# Fitting a helical minibinder to a charged enzyme surface

A surface crowded with lysines, arginines and carboxylates is already well served by water. A binder has to replace that water with well-placed polar groups, keep like charges apart, and find nonpolar contact where it can. That is the problem at this site on bacterial bis(5'-nucleosyl)-tetraphosphatase (symmetrical), where tyrosines and prolines lie among the charges.

Target sequence: MDWEKLTEQIREYTKKSVKKSRYEHSKRVAEMCAKICRLCGLDDRAGYLAGIGHDMCKDLPYDEMIRIAKRDGNPISQMELENPSLLHGRAAAVVMKEKFGIKDNDILEAVANHTSGIEKMCDLTKALFLADKIEPGRPQSTSEYREKLLAMPLSKMFYSVFEENYQYLLKKGYEIYPNTERMLEYYRKQAFGAEK

Starting minibinder, 84 residues: SREDAMEEVREAIDALAEAAEKIEELARSGPGPEGRRARREIRGALARIQDDIEFLREMGEIPPSVIDELFRTLEALQRAFRRV

The predicted pose of the binder on its target:
């Protein structure tokens, strides 16, 4: 894989496909995801590529987003039909695979599931979820906040941010995937069970 | 940048105005296939506007009072849409 060429292709595609503020956000996510990857023994090139492209489909019309996401062969839930923006990650993974020939399953999993995560996800997916929520443009992501968070093992980093995001969604009254409480318990045990 | 974020605020305002016009047109038109398509389009537009305002809030470049005004306008349109 020619990482530099592919990353530049993804970056240019994202830049042309989304509004300016989302492209700037995507650059910050790419840098943060690469940093988390380096700290956690993951390939930082994969982190950067996943980050720069993760939102490439976010500004698509919703019916197009649905049509693209379906090509991954997975069903679209009733929740996703009612809230199609939930599919932007799956759509981006399809575009990465079909248009850019990306075959790395960790990159495709991470992009497809970066908004809400999945059970038993790979470490790159955790890194991308984290980067999306904590990149420096986020108002709550102060240097002090990131210093404390990034000093933790990946499992604790992820659980901390996942739980914060869950509480935010509850507060706003947004619909939450049915398996989210199982994921909270699973990742809580992963983060804290080994310390007992 | 602040300038880019303000452009996106203007785009959200324009989208709200467009949605309002479509809701008024739906209220005046009768039922039928055109009405059902218009309802789907309006629902999608309101959902998109909500996502865009939330993104602007999350990026923190726009004063909270402006974000609150955008949400209040959206909520008023959502209420109007439910009545038609």
């Amino acid at each position: 894989m020619d990482w530099e060429k592919l990353t530049e292709q993804i970056r240019e595609y994202t830049k042309k496909s989304v509004k300016k503020s989302r492209y700037e956000h995507s650059k910050r996510v790419a840098e943060m995801c690469a940093k988390i990857c380096r700290l956690c023994g993951l390939d930082d090139r994969a982190g950067y590529l996943a980050g720069i492209g993760h939102d490439m489909c976010k500004d698509l019309p919703y019916d197009e987003m649905i049509r693209i996401a379906k090509r991954d062969g997975n069903p679209i839930s009733q929740m996703e039909l009612e809230n199609p923006s939930l599919l932007h990650g799956r759509a981006a993974a399809v575009v990465m695979k079909e248009k850019f020939g990306i075959k790395d399953n960790d990159i495709l999993e991470a992009v497809a599931n970066h908004t809400s995560g999945i059970e038993k996800m790979c470490d790159l997916t955790k890194a991308l979820f984290l980067a999306d929520k904590i990149e420096p443009g986020r108002p709550q992501s102060t240097s002090e906040y990131r210093e404390k968070l990034l000093a933790m093992p990946l499992s604790k980093m992820f659980y901390s941010v996942f739980e914060e995001n869950y509480q935010y969604l509850l507060k706003k009254g947004y619909e939450i995937y049915p398996n989210t409480e199982r994921m909270l318990e699973y990742y809580r045990k992963q983060a804290f069970g080994a310390e007992k | 940048s602040r300038e880019d974020a303000m452009e996106e605020v203007r785009e959200a305002i324009d989208a709200l105005a467009e949605a309002a016009e479509k809701i008024e047109e739906l209220a005046r038109s009768g039922p039928g296939p055109e009405g059902r398509r218009a309802r789907r389009e309006i629902r999608g537009a309101l959902a998109r506007i909500q996502d865009d305002i939330e993104f602007l809030r999350e990026m923190g470049e726009i004063p909270p009072s402006v974000i609150d005004e955008l949400f209040r306008t959206l909520e008023a349109l959502q209420r109007a849409f439910r009545r038609v």

The binder meets the target with its first and second helices. Each step applies edits, chosen by a script, to the working design, meaning the best so far. All structures here are computer models, and the outcomes are predictions drawn from them rather than measurements.

## Step 1: D4T + R48L

On binder helix 1, D4 forms a salt bridge with target K20. On helix 2, R48 hydrogen-bonds to the backbone of target K58 and L60 and rests against Y62.

Predicted affinity falls sharply, and the model cannot place the binder reliably. Threonine lacks the charge and leucine's side chain cannot donate hydrogen bonds, so either loss could be responsible.

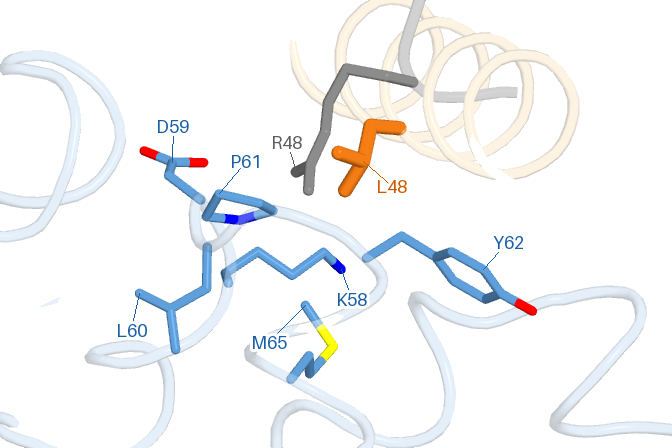
R48L near target K58, L60 and Y62, with the old side chain in gray, the new one in orange and target residues in blue. Dashes in these pictures mark polar contacts in a single prediction; a bond that most other predictions lack is treated as absent in the text.

## Step 2: E8H

Binder E8, on helix 1, lies against target K19 and hydrogen-bonds to both the side chain and backbone of S21.

The variant performs about the same in silico and is not kept. Histidine retains the K19 contact and a bond to S21, though not the one to its backbone, which suggests that a negative charge is optional here.

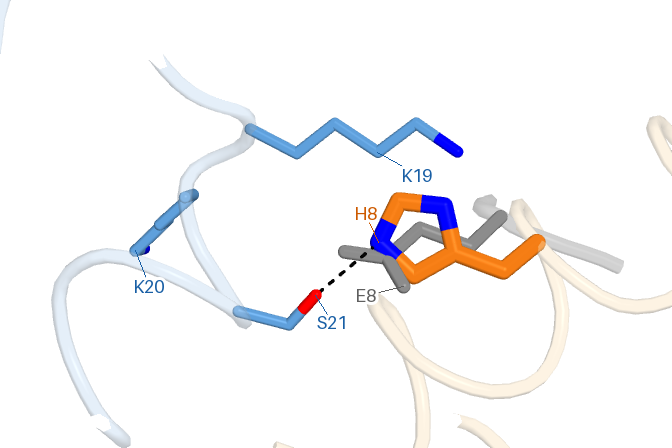
E8H beside target K19, K20 and S21.

## Step 3: D4E + E8R

Both edits sit on helix 1. One lengthens the acid paired with target K20, and the other reverses the charge next to target K19 and S21.

By the model, this binder is far less likely to bind, and its position becomes uncertain. The target's lysines may repel the arginine, although the longer glutamate could also fit poorly.

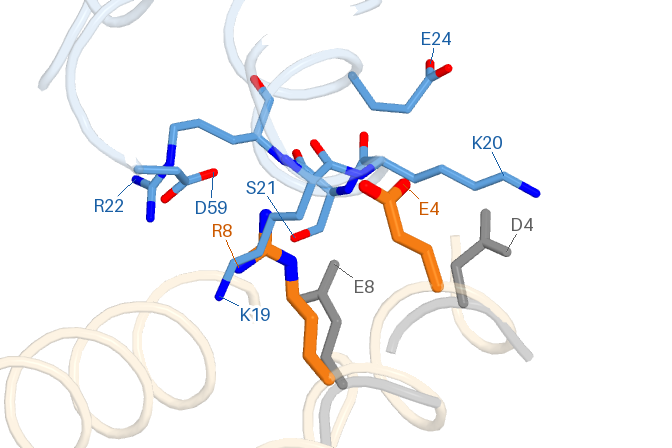
D4E + E8R laid onto the earlier design's pose, near target K19, K20 and S21.

## Step 4: E8M + R48T

Methionine replaces the glutamate bonded to target S21, while threonine replaces the arginine that reaches the backbone of target K58 and L60.

The pair underperforms badly in silico, leaving no dependable complex to inspect. Threonine is probably too short to reach that loop, and methionine is a poor hydrogen-bond partner for serine.

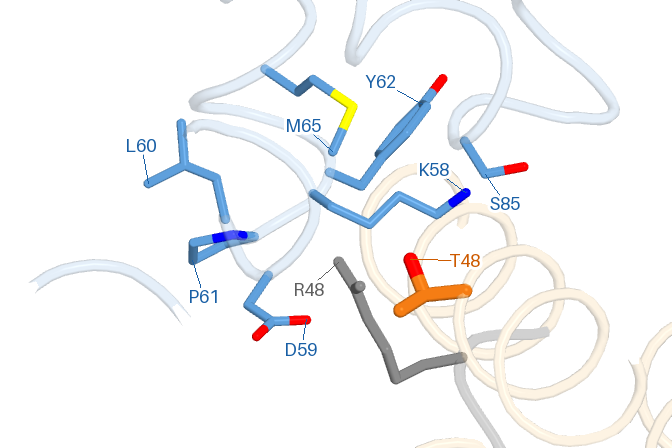
R48T with target K58, D59, L60 and Y62.

## Step 5: D51L + E58D

On helix 2, binder D51 hydrogen-bonds to target Y62 and S85, and binder E58 forms a salt bridge with target R138.

There is a large fall in predicted affinity, and no clear binding mode emerges. Leucine may leave the target's hydroxyls without a partner, or the shorter aspartate may struggle to reach R138.

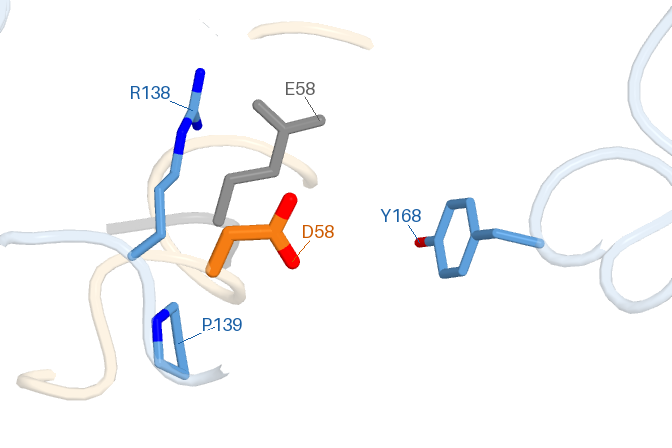
E58D near target R138, P139 and Y168.

## Step 6: R48N + F55Y

Binder R48, bonded to the target's loop backbone, becomes a shorter amide. Binder F55, nestled against target S21, R22 and H25, gains a hydroxyl.

Binding becomes much less likely by the model, which settles on no trustworthy arrangement. Asparagine may lack the reach, and the added hydroxyl may be costly to bury.

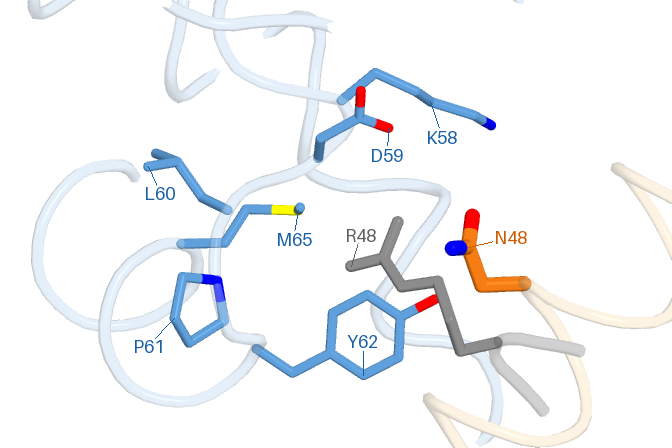
R48N alongside target K58, L60 and Y62.

## Step 7: D4E + A47E

The acid paired with target K20 grows by one carbon. Binder A47, a helix 2 residue that only grazes target Y62, also becomes glutamate.

Predicted affinity falls steeply, with no reliable structure to explain why. D4E is shared with step 3, which makes it a suspect, but a new charge beside the tyrosine ring could be unfavorable too.

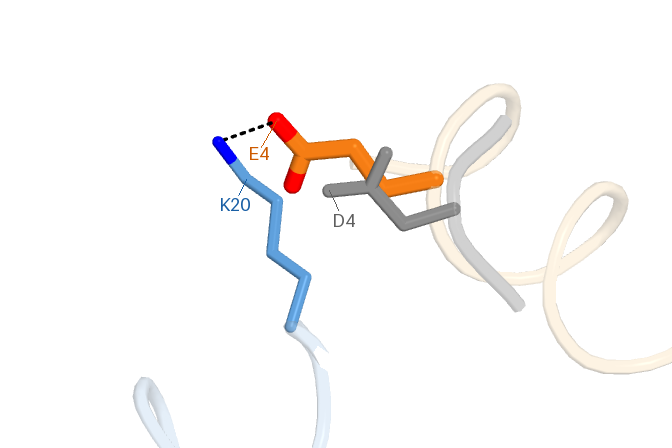
D4E next to target K20.

## Step 8: R48A + E54M

Alanine removes most of the side chain that contacts target K58, L60 and Y62. Farther along helix 2, methionine replaces binder E54, which hydrogen-bonds to target Y168 and Y174.

This variant underperforms by a wide margin in silico and cannot be positioned with confidence. Lost hydrogen bonds are a plausible cause at either site.

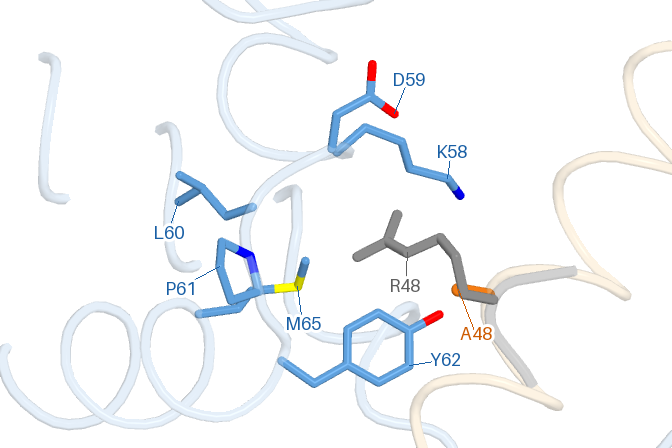
R48A facing target K58, L60 and Y62.

## Step 9: Q50L + D51S

Binder Q50, on helix 2, just brushes target Y174. Its neighbor D51 bonds to target Y62 and S85.

The model rates the pair far less likely to bind and offers no firm pose. As in step 5, removing the carboxylate at 51 may be the problem, but a second edit clouds the reading. The starting sequence remains the working design.

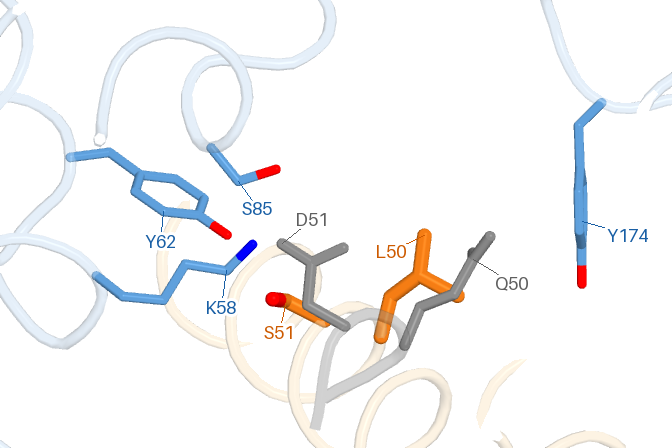
Q50L + D51S among target K58, Y62, S85 and Y174.

## Step 10: E8D + E54R

The acid beside target K19 and S21 is shortened, and the acid bonded to target Y168 and Y174 becomes a positively charged arginine.

Predicted affinity rises sharply, and both edits enter the working design.

Binder D8 keeps contact with target K19 and a hydrogen bond to S21. Binder R54 lies along target Y174 and forms a salt bridge with E175. Nearby, binder R57 shifts its hydrogen bond from target Y168 to Y174, and the backbone of binder A47 bonds to target Y62. The new charge pair is an appealing explanation, though neither edit is tested alone.

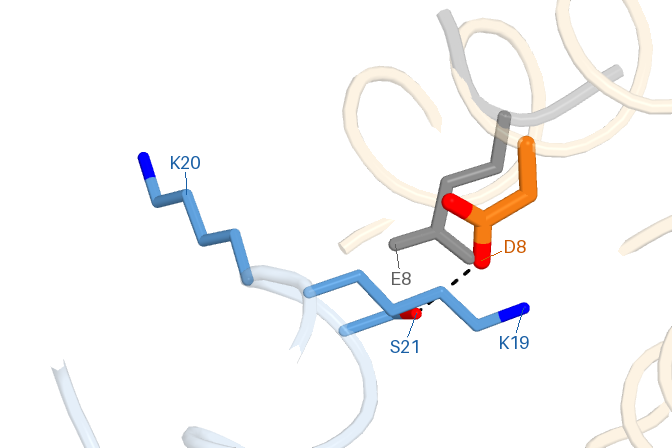
E8D beside target K19, K20 and S21.

## Step 11: Q50R

In the working design, binder Q50 makes only glancing contact with target E175.

With arginine there, predicted affinity is essentially unchanged, so glutamine stays. R50 does form a salt bridge with E175, while binder D51 trades its salt bridge to target K58 for hydrogen bonds to Y62 and S85. These changes may cancel, or E175 may gain little from a partner beyond binder R54.

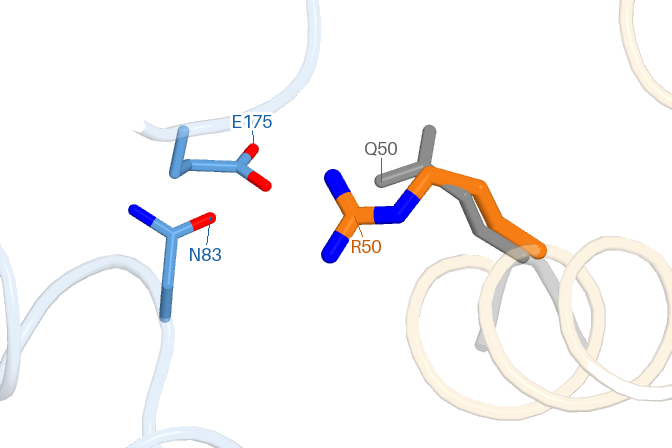
Q50R near target N83 and E175.

## Step 12: F55L + R57F

Binder F55 now sits against target K19, S21, R22 and H25. Binder R57, also on helix 2, bonds to target Y174 and touches K172 despite their like charges.

The variant heavily underperforms in silico and is dropped. The binder shifts: L55 no longer reaches target K19, F57 meets target P139, and binder D4 loses its salt bridge to target K20. A smaller side chain at 55 or the lost hydrogen bond at 57 may outweigh any relief from repulsion.

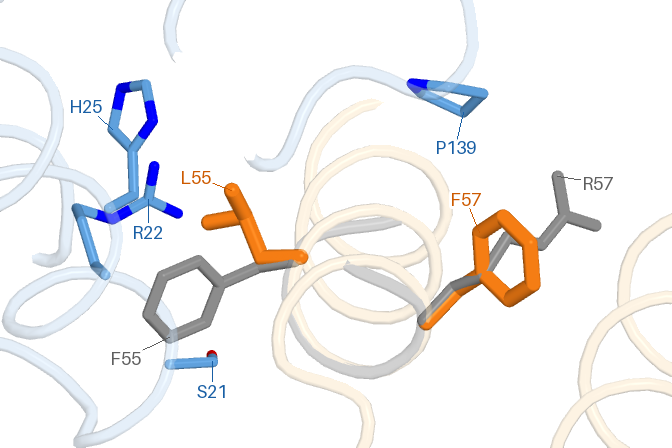
F55L + R57F near target S21, R22, H25 and P139, with the old binder laid onto the new pose.

## Step 13: E58K

This edit reverses the charge of binder E58, the salt-bridge partner of target R138.

By the model, binding is far less likely, and no convincing complex forms. Turning an attraction to R138 into a repulsion is the probable cause, and E58 stays.

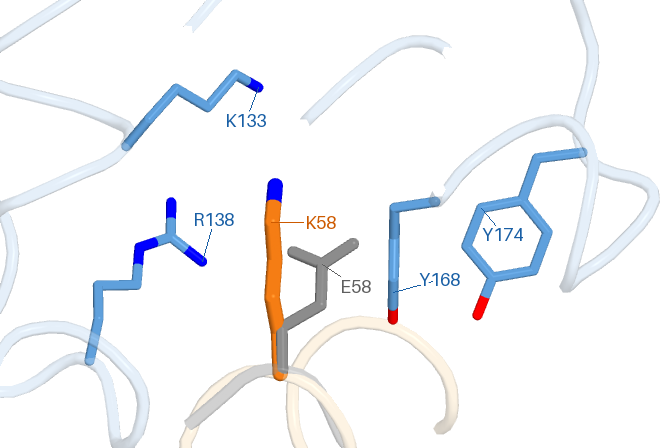
E58K laid onto the earlier design's pose, near target K133, R138 and Y168.

## Step 14: R48K

Binder R48 bonds to the backbone of target K58 and L60, leans on Y62, and now also pairs with D59. Lysine offers the same charge with a different tip.

Predicted affinity falls a long way, so arginine is retained. K48 keeps the D59 salt bridge and the Y62 contact but loses the backbone bonds. Arginine's broad, flat guanidinium group apparently supplies something that charge alone cannot, which also fits steps 1, 4, 6 and 8.

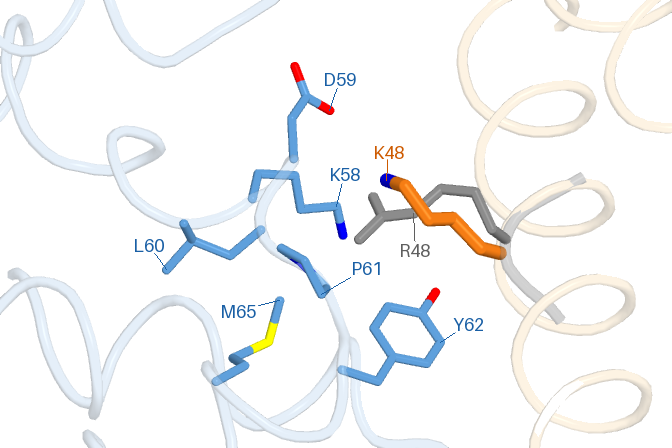
R48K against target K58, D59, L60 and Y62.

## Step 15: A47L

Binder A47 touches target Y62 and hydrogen-bonds to it through its own backbone. Leucine puts a larger nonpolar group there.

It outperforms alanine in silico and joins the working design. The contacts are of the same kind as before, so they do not explain the gain. Leucine may simply cover more of the tyrosine ring, without the charge that glutamate brings in step 7.

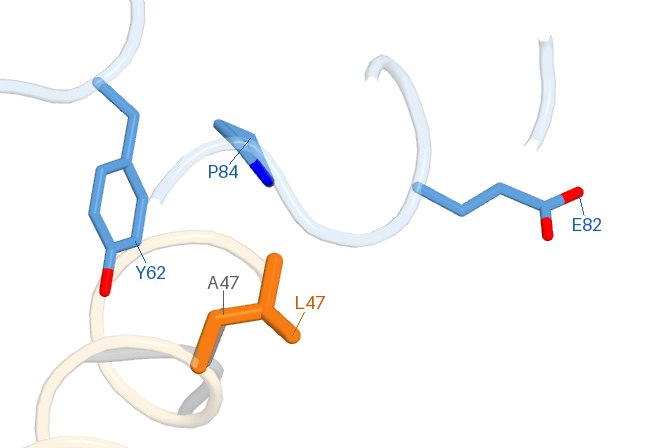
A47L with target Y62, E82 and P84.

## Step 16: D4N + G44Y

Binder D4 lies against target K20 and S21 and pairs with the lysine's charge. On helix 2, binder G44 has no side chain and hardly meets target Y62.

Predicted affinity rises, and both edits are carried forward.

N4 stays against K20 and S21 but swaps the salt bridge for a hydrogen bond to target E24. Y44 settles against target Y62 and P84 and bonds to D63. Binder R40 also pairs with target D63, and the backbone of binder S1 bonds to target E24. Filling the space beside Y62 plausibly helps, but either edit could carry the gain.

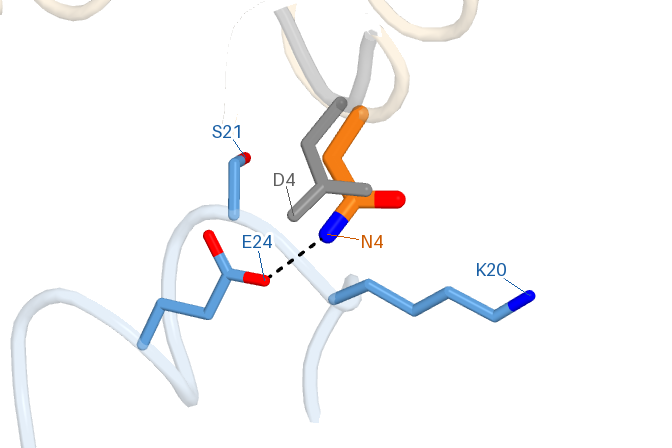
D4N near target K20, S21 and E24.

## Step 17: D51P + R54H

Binder D51 forms a salt bridge with target K58. Binder R54 forms another with target E175 while resting on Y174.

The variant is less likely to bind, by the model, and is set aside. P51 only skims target Y62 and S85, while H54 touches and hydrogen-bonds to Y174. Losing both salt bridges probably hurts, and proline may also strain the helix.

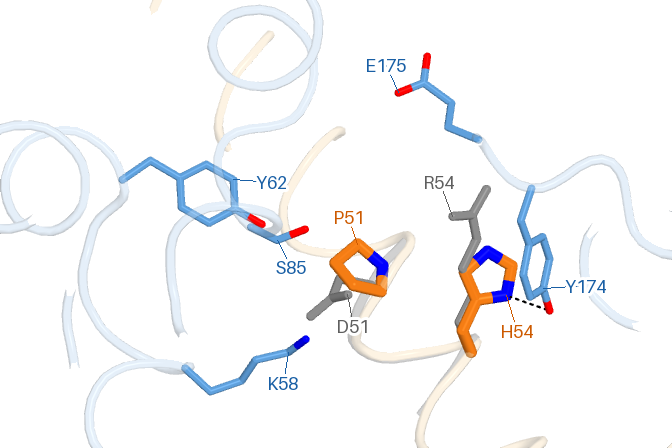
D51P + R54H among target K58, Y62, S85, Y174 and E175.

## What this target wants from a binder

The best design comes from step 16 and carries D4N + E8D + G44Y + A47L + E54R. It far outperforms the start in silico, with a confidently modeled interface.

Final sequence: SRENAMEDVREAIDALAEAAEKIEELARSGPGPEGRRARREIRYALLRIQDDIRFLREMGEIPPSVIDELFRTLEALQRAFRRV

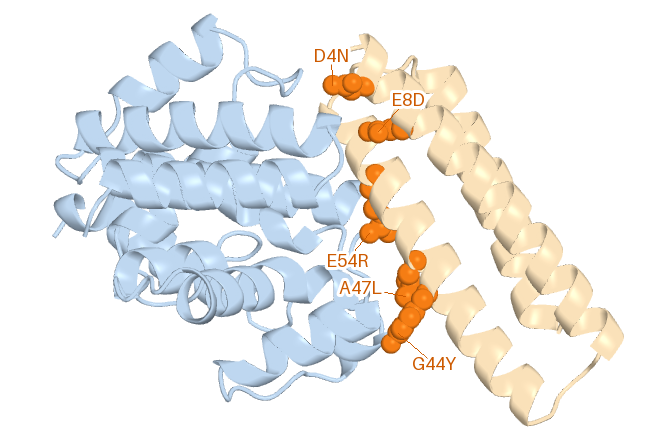
The final complex, with the target in pale blue, the binder in pale orange and side chains that differ from the start as orange spheres.

The predictions favor an interface carried mainly by helix 2. Single edits give the clearest guidance: arginine at binder position 48 for the backbone of target K58 and L60, glutamate at 58 for target R138, and leucine over alanine at 47 against target Y62.

Paired edits give softer support for tyrosine at binder position 44 beside target Y62 and P84, aspartate at 51 near target K58, and phenylalanine at 55 against target R22 and H25. They also point to arginines at 54 and 57 around target Y174, with R54 reaching E175. On helix 1, the favored design uses short polar residues, N4 and D8, along the target stretch from K19 to E24.

The models argue against lysine as a stand-in for R48, against positive charge facing target R138 and, less certainly, against removing the acid at 51 or placing arginine at 8. An extra salt bridge does not necessarily raise predicted affinity. Overall, they favor keeping the key polar contacts intact while adding nonpolar cover around target Y62.